# Redesigning a nanobody against a 2'-5' RNA ligase family protein

The target was a 2'-5' RNA ligase family protein from Bacillales. The site spanned several beta strands and their neighboring loops and helices, with a mix of hydrophobic, polar and charged side chains.

Target sequence: MHFFIGIVPPDEYVCQTTRFQRQWPNNALPQDVEPHITVKAQGGLTPDGSWIDAVKCVCSGFPAFQVSLHQPMFFSRDVLFLSVRSEKIHSLHERLVHAISPSTELIKRYFELESYSPHLTLGQTYWGLTHEELMQMLRKAEQELTPYPTFDVNFVRIYREIERDRYVKYVDVPLARSEKGCS

Starting nanobody: DVQLVESGGGLVQPGGSLRLSCAASGFTSSISRMGWFRQAPGKEREFIGAIIVRADIAFYAVSEKGRFTISRDNSKNTLYLQMNSLRPEDTAVYYCAAQTKTLDLLEGYEYWGQGTLVTVSS

Predicted structure:
Amino acid sequence: MHFFIGIVPPDEYVCQTTRFQRQWPNNALPQDVEPHITVKAQGGLTPDGSWIDAVKCVCSGFPAFQVSLHQPMFFSRDVLFLSVRSEKIHSLHERLVHAISPSTELIKRYFELESYSPHLTLGQTYWGLTHEELMQMLRKAEQELTPYPTFDVNFVRIYREIERDRYVKYVDVPLARSEKGCS
Amino acid sequence: DVQLVESGGGLVQPGGSLRLSCAASGFTSSISRMGWFRQAPGKEREFIGAIIVRADIAFYAVSEKGRFTISRDNSKNTLYLQMNSLRPEDTAVYYCAAQTKTLDLLEGYEYWGQGTLVTVSS
């Protein structure tokens, strides 16, 4: 059983993105997890939930902030994603990692800290698409997923694995409204 | 300090291939990402793609439609851009760039080479 923590686009865009992903019947991704931007990967998020209070403490001291989605990109030839711009997302990521304190090996395994690259996955060969299908998805994304939104992040979402690779919302953790923190 | 020197540019016919190299020297252990940009005459500089050095994972802008491949030789601190199926619209000065801080994927490139010219023409 695994957990991760993500940022969720506005509901309307989540629905739009999900409908888009479902145009490829062999794409398993939308059946297994909603569109999201991971801010803390699985490393150190143990099944006993002992880290949840630390996450709440970080978030209560972290003001709400803006995220923008931008042009599609590929990791290698295997992952098509919408790129992310935000002045604050790397800082939130770092605070979450430090508060959870996973091992150096887990930080490396899950591409955290220096390797953290915020993104919103549209499709991936792991989830059943070929590279050629990802190229087709890319072309349609530029037509169907624009304009890319800028939105406020007021909470982070903890996701829980309920079956292998399938994640659902577990709990939303609010961010600070602007000036309060964990004290 | 980091210094970047590109090489391998030149004249190539449409449909041809070319491999660009970028040699990095100086404080290379501090580099978190290395990338390729290009600038055609009268146009803004365009991001092509980059590699996340510690993860050894390349990422790409989509404008080249999968024709380009970025790789790195860790032992030589050299970044490569393999360009295939070249078209006249690929004519540009190609720049290597490096980032030492982890920032958004498209921003924060601090160090730049002087560029190498690629001309695609019959």
């Amino acid at each position: 059983m695994h957990f991760f923590i993500g940022i969720v686009p506005p509901d309307e865009y989540v629905c739009q993105t999900t409908r888009f992903q479902r145009q490829w019947p062999n794409n398993a991704l939308p059946q297994d997890v909603e569109p999201h931007i991971t801010v803390k990967a699985q490393g150190g998020l143990t099944p006993d939930g002992s880290w949840i209070d630390a996450v709440k403490c970080v978030c209560s001291g972290f003001p709400a902030f803006q995220v923008s989605l931008h042009q599609p990109m590929f990791f290698s030839r295997d992952v098509l994603f919408l790129s992310v711009r935000s002045e604050k997302i790397h800082s939130l990521h770092e605070r979450l990692v430090h508060a959870i304190s996973p091992s150096t090996e887990l930080i490396k395994r899950y591409f955290e800290l220096e390797s953290y690259s915020p993104h919103l996955t549209l499709g991936q060969t792991y989830w059943g698409l070929t590279h050629e299908e990802l190229m087709q998805m890319l072309r349609k994304a530029e037509q169907e997923l624009t304009p890319y939104p800028t939105f406020d992040v007021n909470f982070v979402r903890i996701y829980r694995e309920i079956e292998r690779d399938r994640y659902v919302k577990y709990v939303d953790v609010p961010l600070a409204r602007s000036e309060k923190g964990c004290s | 300090d980091v210094q970047l020197v590109e090489s391998g540019g030149g004249l190539v016919q449409p449909g041809g291939s070319l491999r660009l190299s970028c040699a990095a020297s100086g404080f290379t252990s501090s580099i978190s990402r290395m990338g390729w940009f290009r600038q055609a005459p009268g146009k803004e500089r365009e991001f092509i793609g980059a590699i996340i050095v510690r993860a050894d994972i390349a990422f790409y802008a989509v404008s080249e439609k999968g024709r380009f491949t970025i790789s790195r030789d860790n032992s030589k601190n050299t970044l490569y851009l393999q360009m295939n199926s070249l078209r006249p619209e690929d004519t540009a000065v190609y720049y290597c760039a490096a980032q030492t801080k982890t920032l958004d994927l498209l921003e924060g490139y601090e160090y730049w080479g002087q560029g190498t010219l690629v001309t695609v023409s019959s």

Residues are numbered sequentially along each chain, not by an antibody scheme, and CDR1 to CDR3 are the nanobody's variable loops. Every structure and binding outcome here was computed, with no measurements behind it. Each variant made one or more swaps in the best nanobody so far, called the reference.

## L106→D

Swapped into the starting design, L106→D boosted predicted binding and set a new reference. The original nanobody could not be placed reliably on the target. With aspartate, this CDR3 position formed a salt bridge with target R85, hydrogen-bonded to Q71 and rested against M73. Leucine can make neither polar interaction, so these probably helped settle the loop.

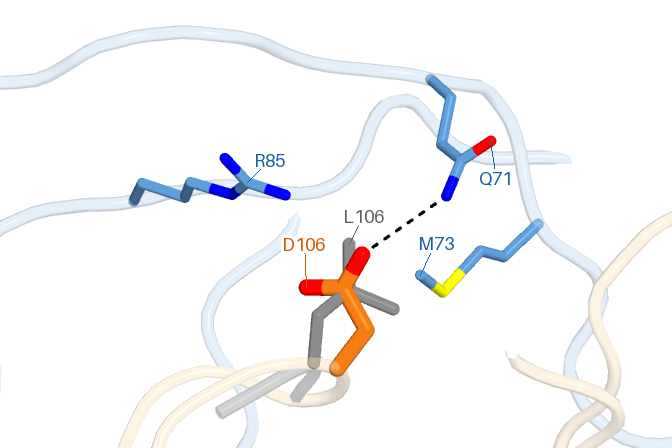
L106→D, with the old side chain in gray, the new one in orange and target residues Q71, M73 and R85 in blue. Each close-up shows one of several predicted models, with close polar atoms joined by dashes; only those that persist from model to model count as bonds in the text.

## T102→A + D106→L

The bottom line on T102→A + D106→L was poorer predicted binding, and the pair was dropped. In CDR3, T102 had touched target H90 and hydrogen-bonded to it through the backbone, while D106 had paired with target R85. The variant had no dependable placement, plausibly because it undid the earlier swap, though alanine may have contributed.

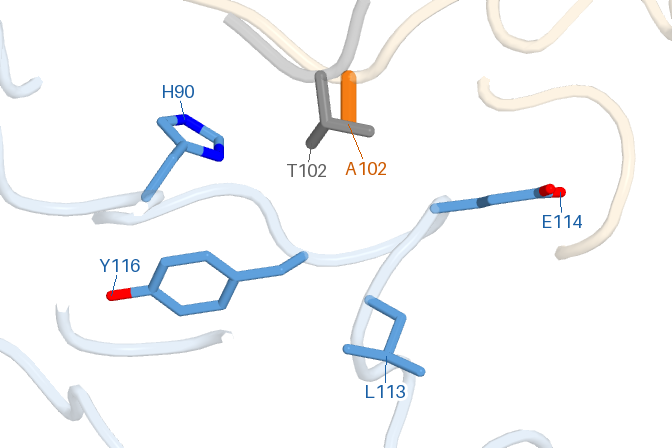
T102→A beside target H90, L113, E114 and Y116.

## I52→T + R54→P

I52→T + R54→P was predicted to be unfavorable for binding. In the reference's CDR2, I52 lay against target S115 and R54 formed a salt bridge with target E114. After the swaps, the binding mode became uncertain. Proline removes the charge and constrains the backbone, while threonine offers less hydrophobic surface, so either could have hurt.

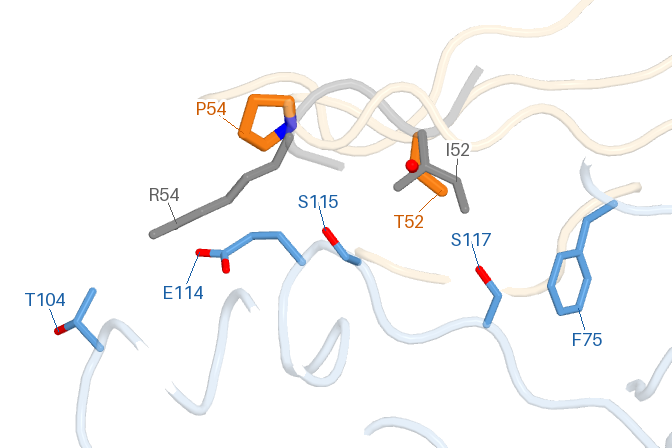
I52→T + R54→P near target F75, E114, S115 and S117.

## A55→W + L105→V

Against the target, the A55→W + L105→V variant was predicted to perform far worse than the reference. Binder A55 had touched target F111, and L105 in CDR3 had nestled among target M73, F75, F81 and S117. No convincing complex emerged afterward. Tryptophan may have been too bulky for its spot, or valine too short to cover the hydrophobic patch.

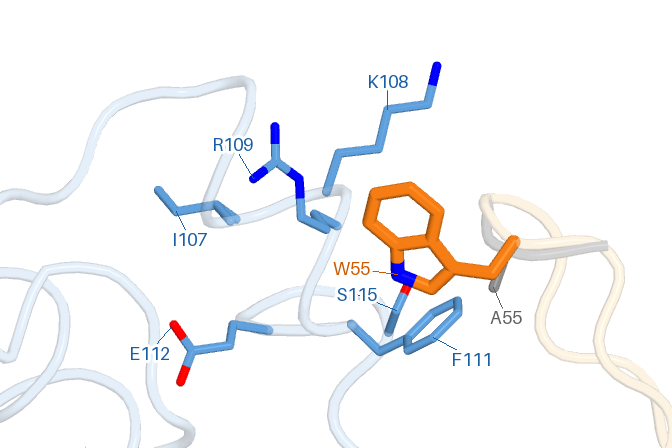
A55→W laid onto the earlier design's pose, near target K108, F111, E112 and S115.

## L103→K + L105→Y

Introduced into the reference, L103→K + L105→Y strengthened predicted binding, and both swaps were kept. Y105 retained leucine's partners, added target S83 and P118, and hydrogen-bonded to the backbone of S117 and P118. Tyrosine seemed to suit a hydrophobic patch with a polar rim.

There were losses too. L103 had made a backbone hydrogen bond to target H90, which K103 only grazed, and the hydrogen bonds from binder T102 to target H90 and from binder D106 to target Q71 disappeared. This comparison did not separate the two swaps.

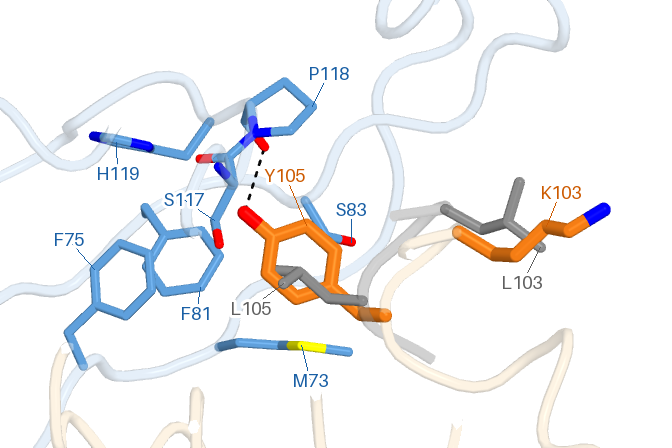
L103→K + L105→Y with target M73, F75, F81, S83, S117 and P118.

## R54→H + F59→Y

For R54→H + F59→Y, the verdict was much poorer predicted binding. Binder R54 had paired with target E114 and F59 had leaned on target F75, but the variant could not be positioned with confidence. Histidine is shorter than arginine and usually uncharged, and tyrosine brings a hydroxyl to a nonpolar contact. Either might explain the drop.

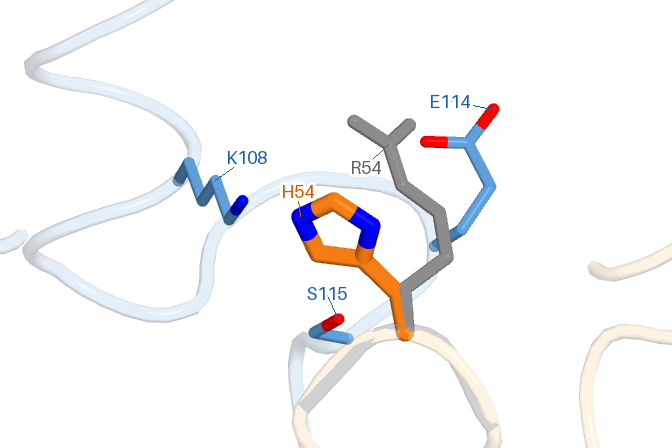
R54→H laid onto the earlier design's pose, beside target K108, E114 and S115.

## I52→F + Y105→N

I52→F + Y105→N was strongly unfavorable for modelled binding. Binder I52 had met target S115, and Y105 had covered the patch around target F75 and F81. The variant lacked a trustworthy pose. Asparagine can hydrogen-bond but probably could not replace the ring's broad surface, and phenylalanine may have crowded position 52.

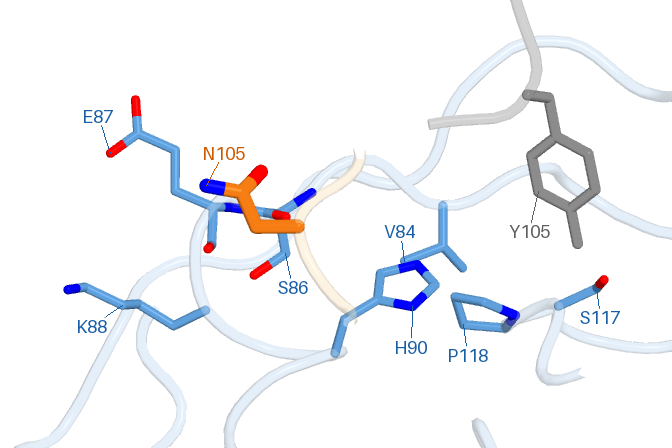
Y105→N laid onto the earlier design's pose, with target V84, E87, H90, S117 and P118.

## T102→Y + Y105→L

The T102→Y + Y105→L variant fell far below the reference in predicted binding. T102 had hydrogen-bonded to the backbone of target E114, whereas tyrosine there found no lasting partner. L105 still touched target M73, F75, F81 and S117, but gave up S83, P118 and the backbone hydrogen bonds. Both positions lost interactions, so neither could take all the blame.

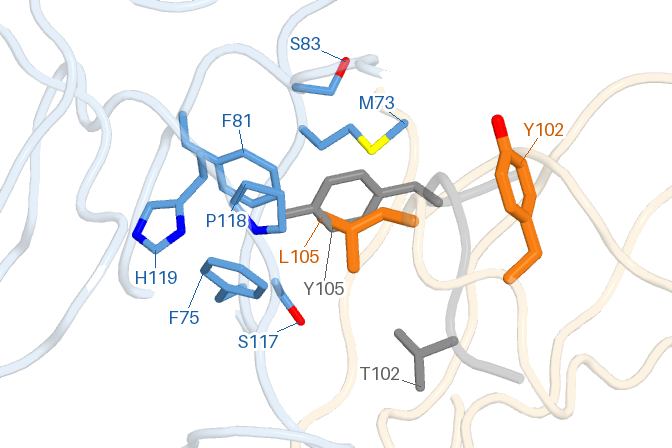
T102→Y + Y105→L with target M73, F75, F81, S83, S117 and P118.

## Q99→K + E110→Q

Swapped into the reference, Q99→K + E110→Q improved predicted binding, and the pair was carried forward. Neither CDR3 position consistently touched the target before or after, so direct contacts did not explain the gain.

Elsewhere, binder R33 gained a hydrogen bond to the backbone of target E114, and K103 gained a salt bridge with target E87. Binder T102 traded its hydrogen bond to E114 for simple packing. The swaps may have adjusted the loop, or their more positive net charge may have suited those target glutamates.

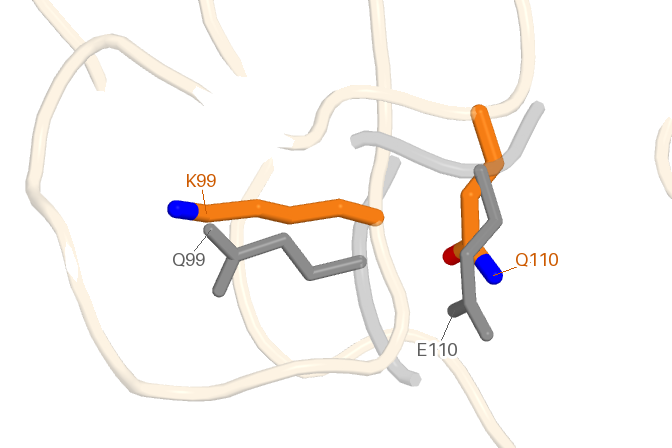
Q99→K + E110→Q, with no target residue near enough to be drawn.

## T102→V + D106→M

The bottom line on T102→V + D106→M was essentially unchanged predicted binding, so the reference stayed. V102 kept threonine's contact with target E114 and added H90. M106 gave up aspartate's salt bridge with target R85 and lay against Q71 instead. The new packing may have offset the lost charge pair.

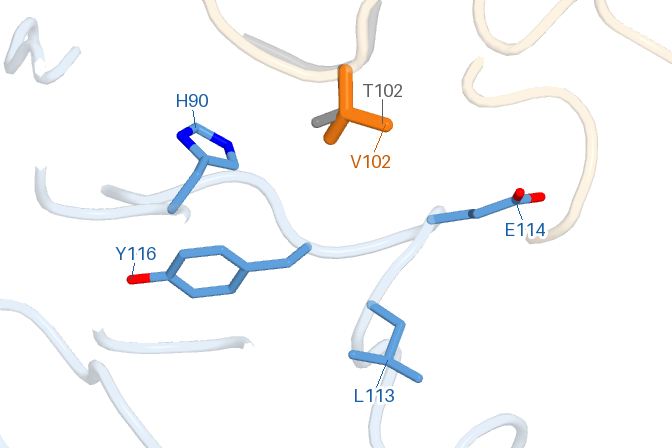
T102→V beside target H90, L113, E114 and Y116.

## D106→M

On its own, D106→M was highly unfavorable for predicted binding. The salt bridge with target R85 vanished, methionine found no stable contact, and the nanobody shifted on the target. The previous variant differed only in having V102, which suggests that valine had compensated for the swap. With threonine at 102, the aspartate appeared to be an important anchor.

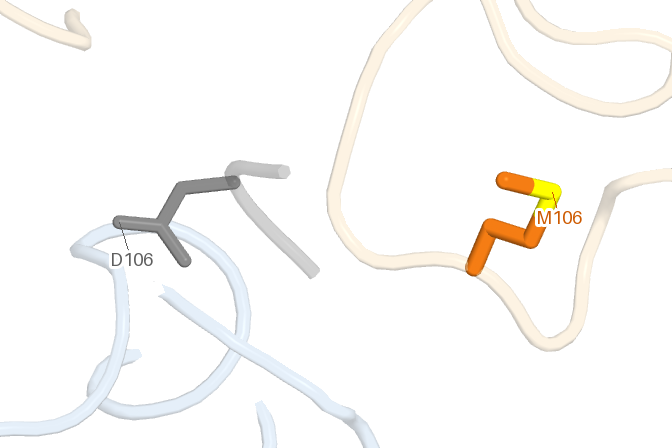
D106→M with the old binder laid onto the new pose and no target residue close enough to draw.

## R33→V

The R33→V variant was predicted to perform far worse than the reference. From CDR1, R33 had hydrogen-bonded to target S117 and to the backbone of E114 and Y116. Valine, short and nonpolar, kept none of this. Binder T102 exchanged its packing on target E114 for a hydrogen bond to the Y116 backbone, apparently too little to replace arginine's hold on that loop.

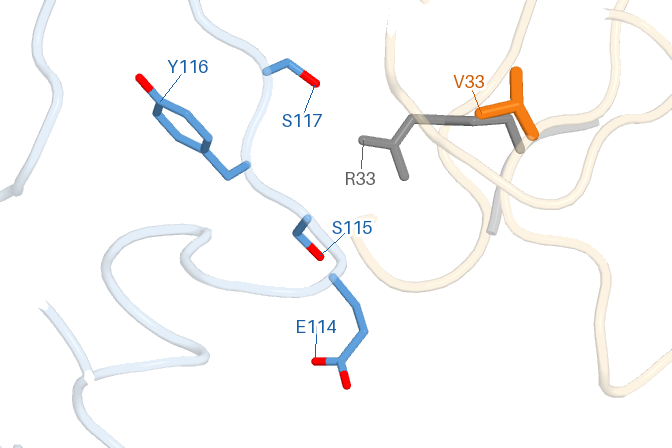
R33→V beside target E114, S115, Y116 and S117.

## R54→K + Y105→L

Placed in the reference, R54→K + Y105→L impaired predicted binding. K54 preserved both the packing and the salt bridge with target E114. L105, however, touched only target M73 and F81, losing tyrosine's wider reach and its hydrogen bonds. The contacts pointed toward position 105, though this pair alone could not establish that.

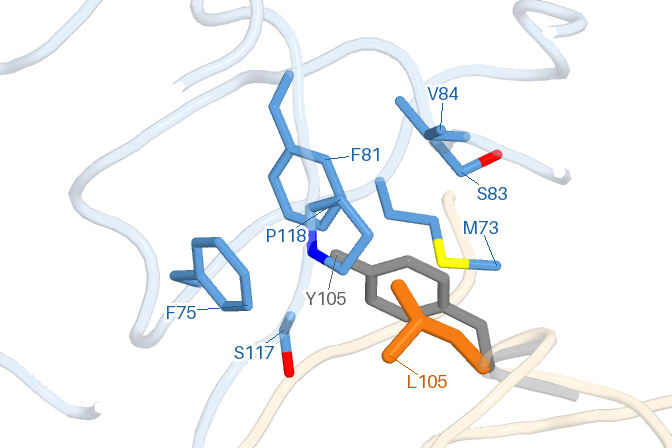
Y105→L among target M73, F75, F81, S83, S117 and P118.

## I52→S + I57→W

For I52→S + I57→W, the result was much weaker predicted binding. S52 lost isoleucine's contact with target S115 and only brushed S117. W57 kept the contact I57 had made with target F111 and added F75 and S117, while binder Y105 picked up target P118.

Yet binder R33 lost its hydrogen bonds to the backbone of target E114 and Y116, and T102 came away from E114. Extra packing seemed a poor trade for disturbing that network.

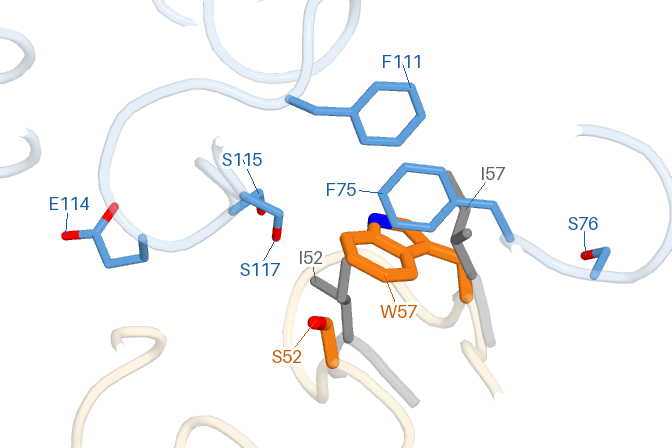
I52→S + I57→W near target F75, F111, E114, S115 and S117.

## Y105→L

Y105→L alone was sharply unfavorable for computed binding. Leucine held on to target M73 and F81 but lost F75, S83 and S117, along with the hydrogen bonds to the backbone of S117 and P118. This isolated the tyrosine's value. Hydrophobicity alone seemed insufficient where a broad ring with a polar tip could fit.

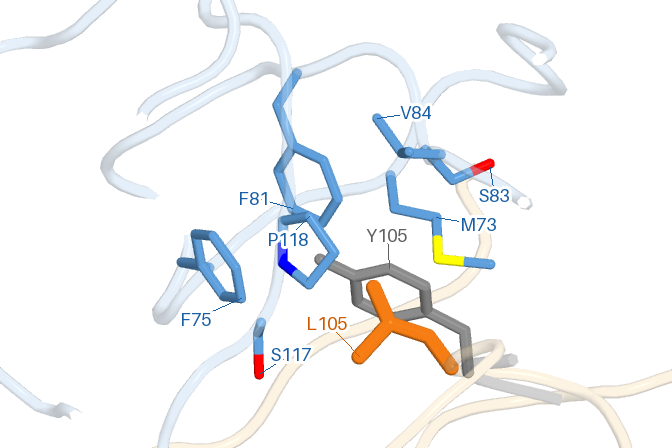
Y105→L with target M73, F75, F81, S83, V84, S117 and P118.

## D104→G + Y105→L

Against the target, D104→G + Y105→L was predicted to fare far worse than the reference. D104 had rested on target R85, a contact glycine did not maintain, and L105 reached only target M73 and S83. Glycine may have loosened CDR3, but removing the tyrosine was already very costly alone, so glycine's share remained unclear.

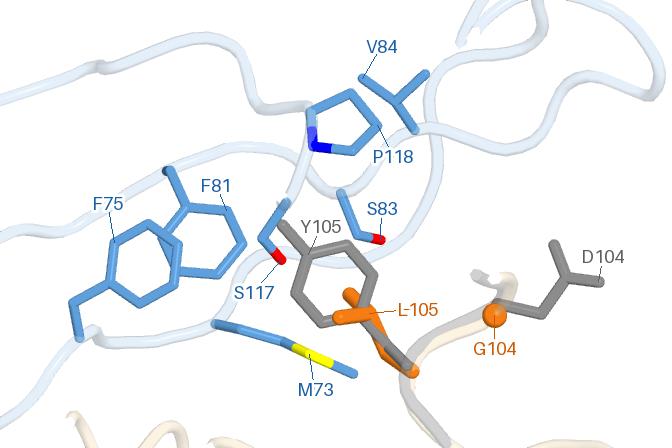
D104→G + Y105→L with target M73, F75, F81, S83, S117 and P118.

## K103→F + Y105→L

Swapped into the reference, K103→F + Y105→L severely weakened predicted binding. F103 lay against target E87 and H90 but could not reproduce lysine's salt bridge with E87. L105 merely skimmed target S83, leaving the rest of tyrosine's patch untouched. Again, the missing tyrosine obscured the effect of the accompanying swap.

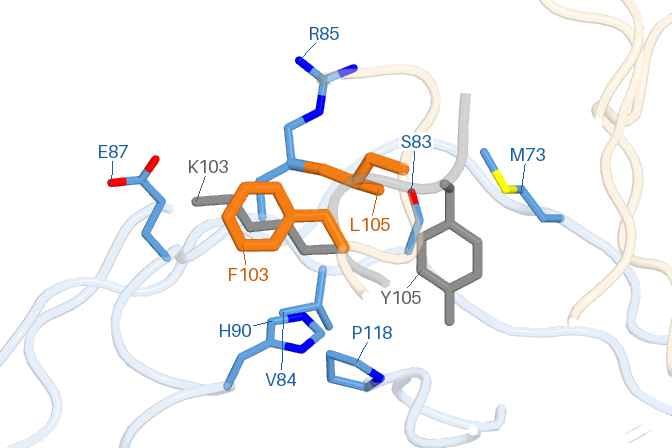
K103→F + Y105→L near target M73, S83, R85, E87 and H90.

## I52→E + F59→M

The bottom line on I52→E + F59→M was far poorer predicted binding. Where I52 had sat against target S115, glutamate made only glancing contact with E114 and S115. M59 kept target F75 but lost M73. Binder R33 also lost its hydrogen bonds to the target backbone, and Y105 slipped off target F75. Repulsion between binder E52 and target E114 may have contributed, as may the loss of the ring at 59.

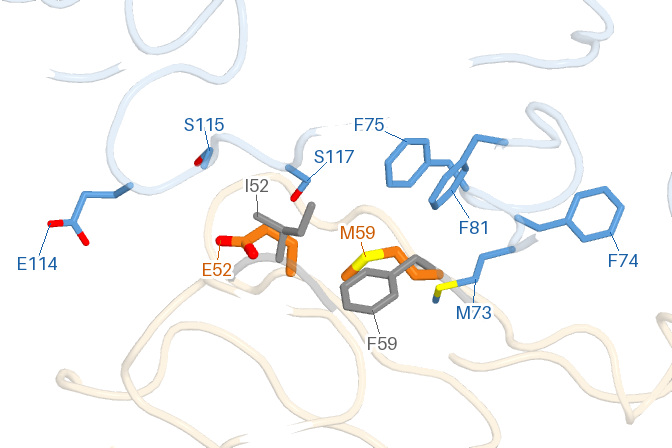
I52→E + F59→M near target M73, F75, E114, S115 and S117.

## The final design: Q99→K + L103→K + L105→Y + L106→D + E110→Q

The best design carried five swaps, all in CDR3. It was predicted to bind far better than the start, and its interface was modelled with confidence.

Final nanobody: DVQLVESGGGLVQPGGSLRLSCAASGFTSSISRMGWFRQAPGKEREFIGAIIVRADIAFYAVSEKGRFTISRDNSKNTLYLQMNSLRPEDTAVYYCAAKTKTKDYDEGYQYWGQGTLVTVSS

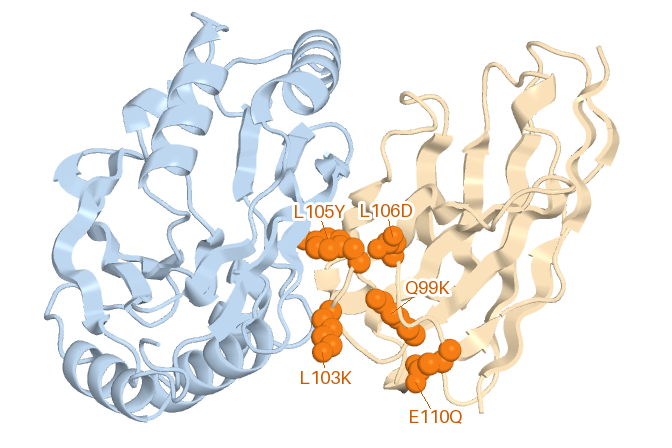
The whole final complex, with the target in pale blue, the binder in pale orange and side chains that differ from the start as orange spheres.

## What this target wants from a binder

The predictions favored three anchors, each supported by a single swap. Tyrosine at binder position 105 covered target M73, F75 and F81 while hydrogen-bonding to nearby backbone. Arginine at 33 held the target loop from E114 to S117. Aspartate at 106 paired with target R85, and methionine was tolerated there only alongside valine at 102.

Around these, the favored design matched charges, with binder E107 against target R85, K103 against target E87, and R54 against target E114. It also kept hydrophobic side chains in CDR2, with I52 on target S115, A55 and I57 on target F111, and F59 on target M73 and F75. Binder A58 and Y60 paired backbone to backbone with target S76 and F74, while framework residues F47 and V62 added packing. None of these positions was tested alone, nor were K99 and Q110, which helped as a pair without steady contact.

The predictions argued against shrinking binder Y105 or R33, or removing the charge at 106 without compensation. More tentatively, they disfavored remodelling CDR2, since every paired swap involving it fared worse, even one that added packing.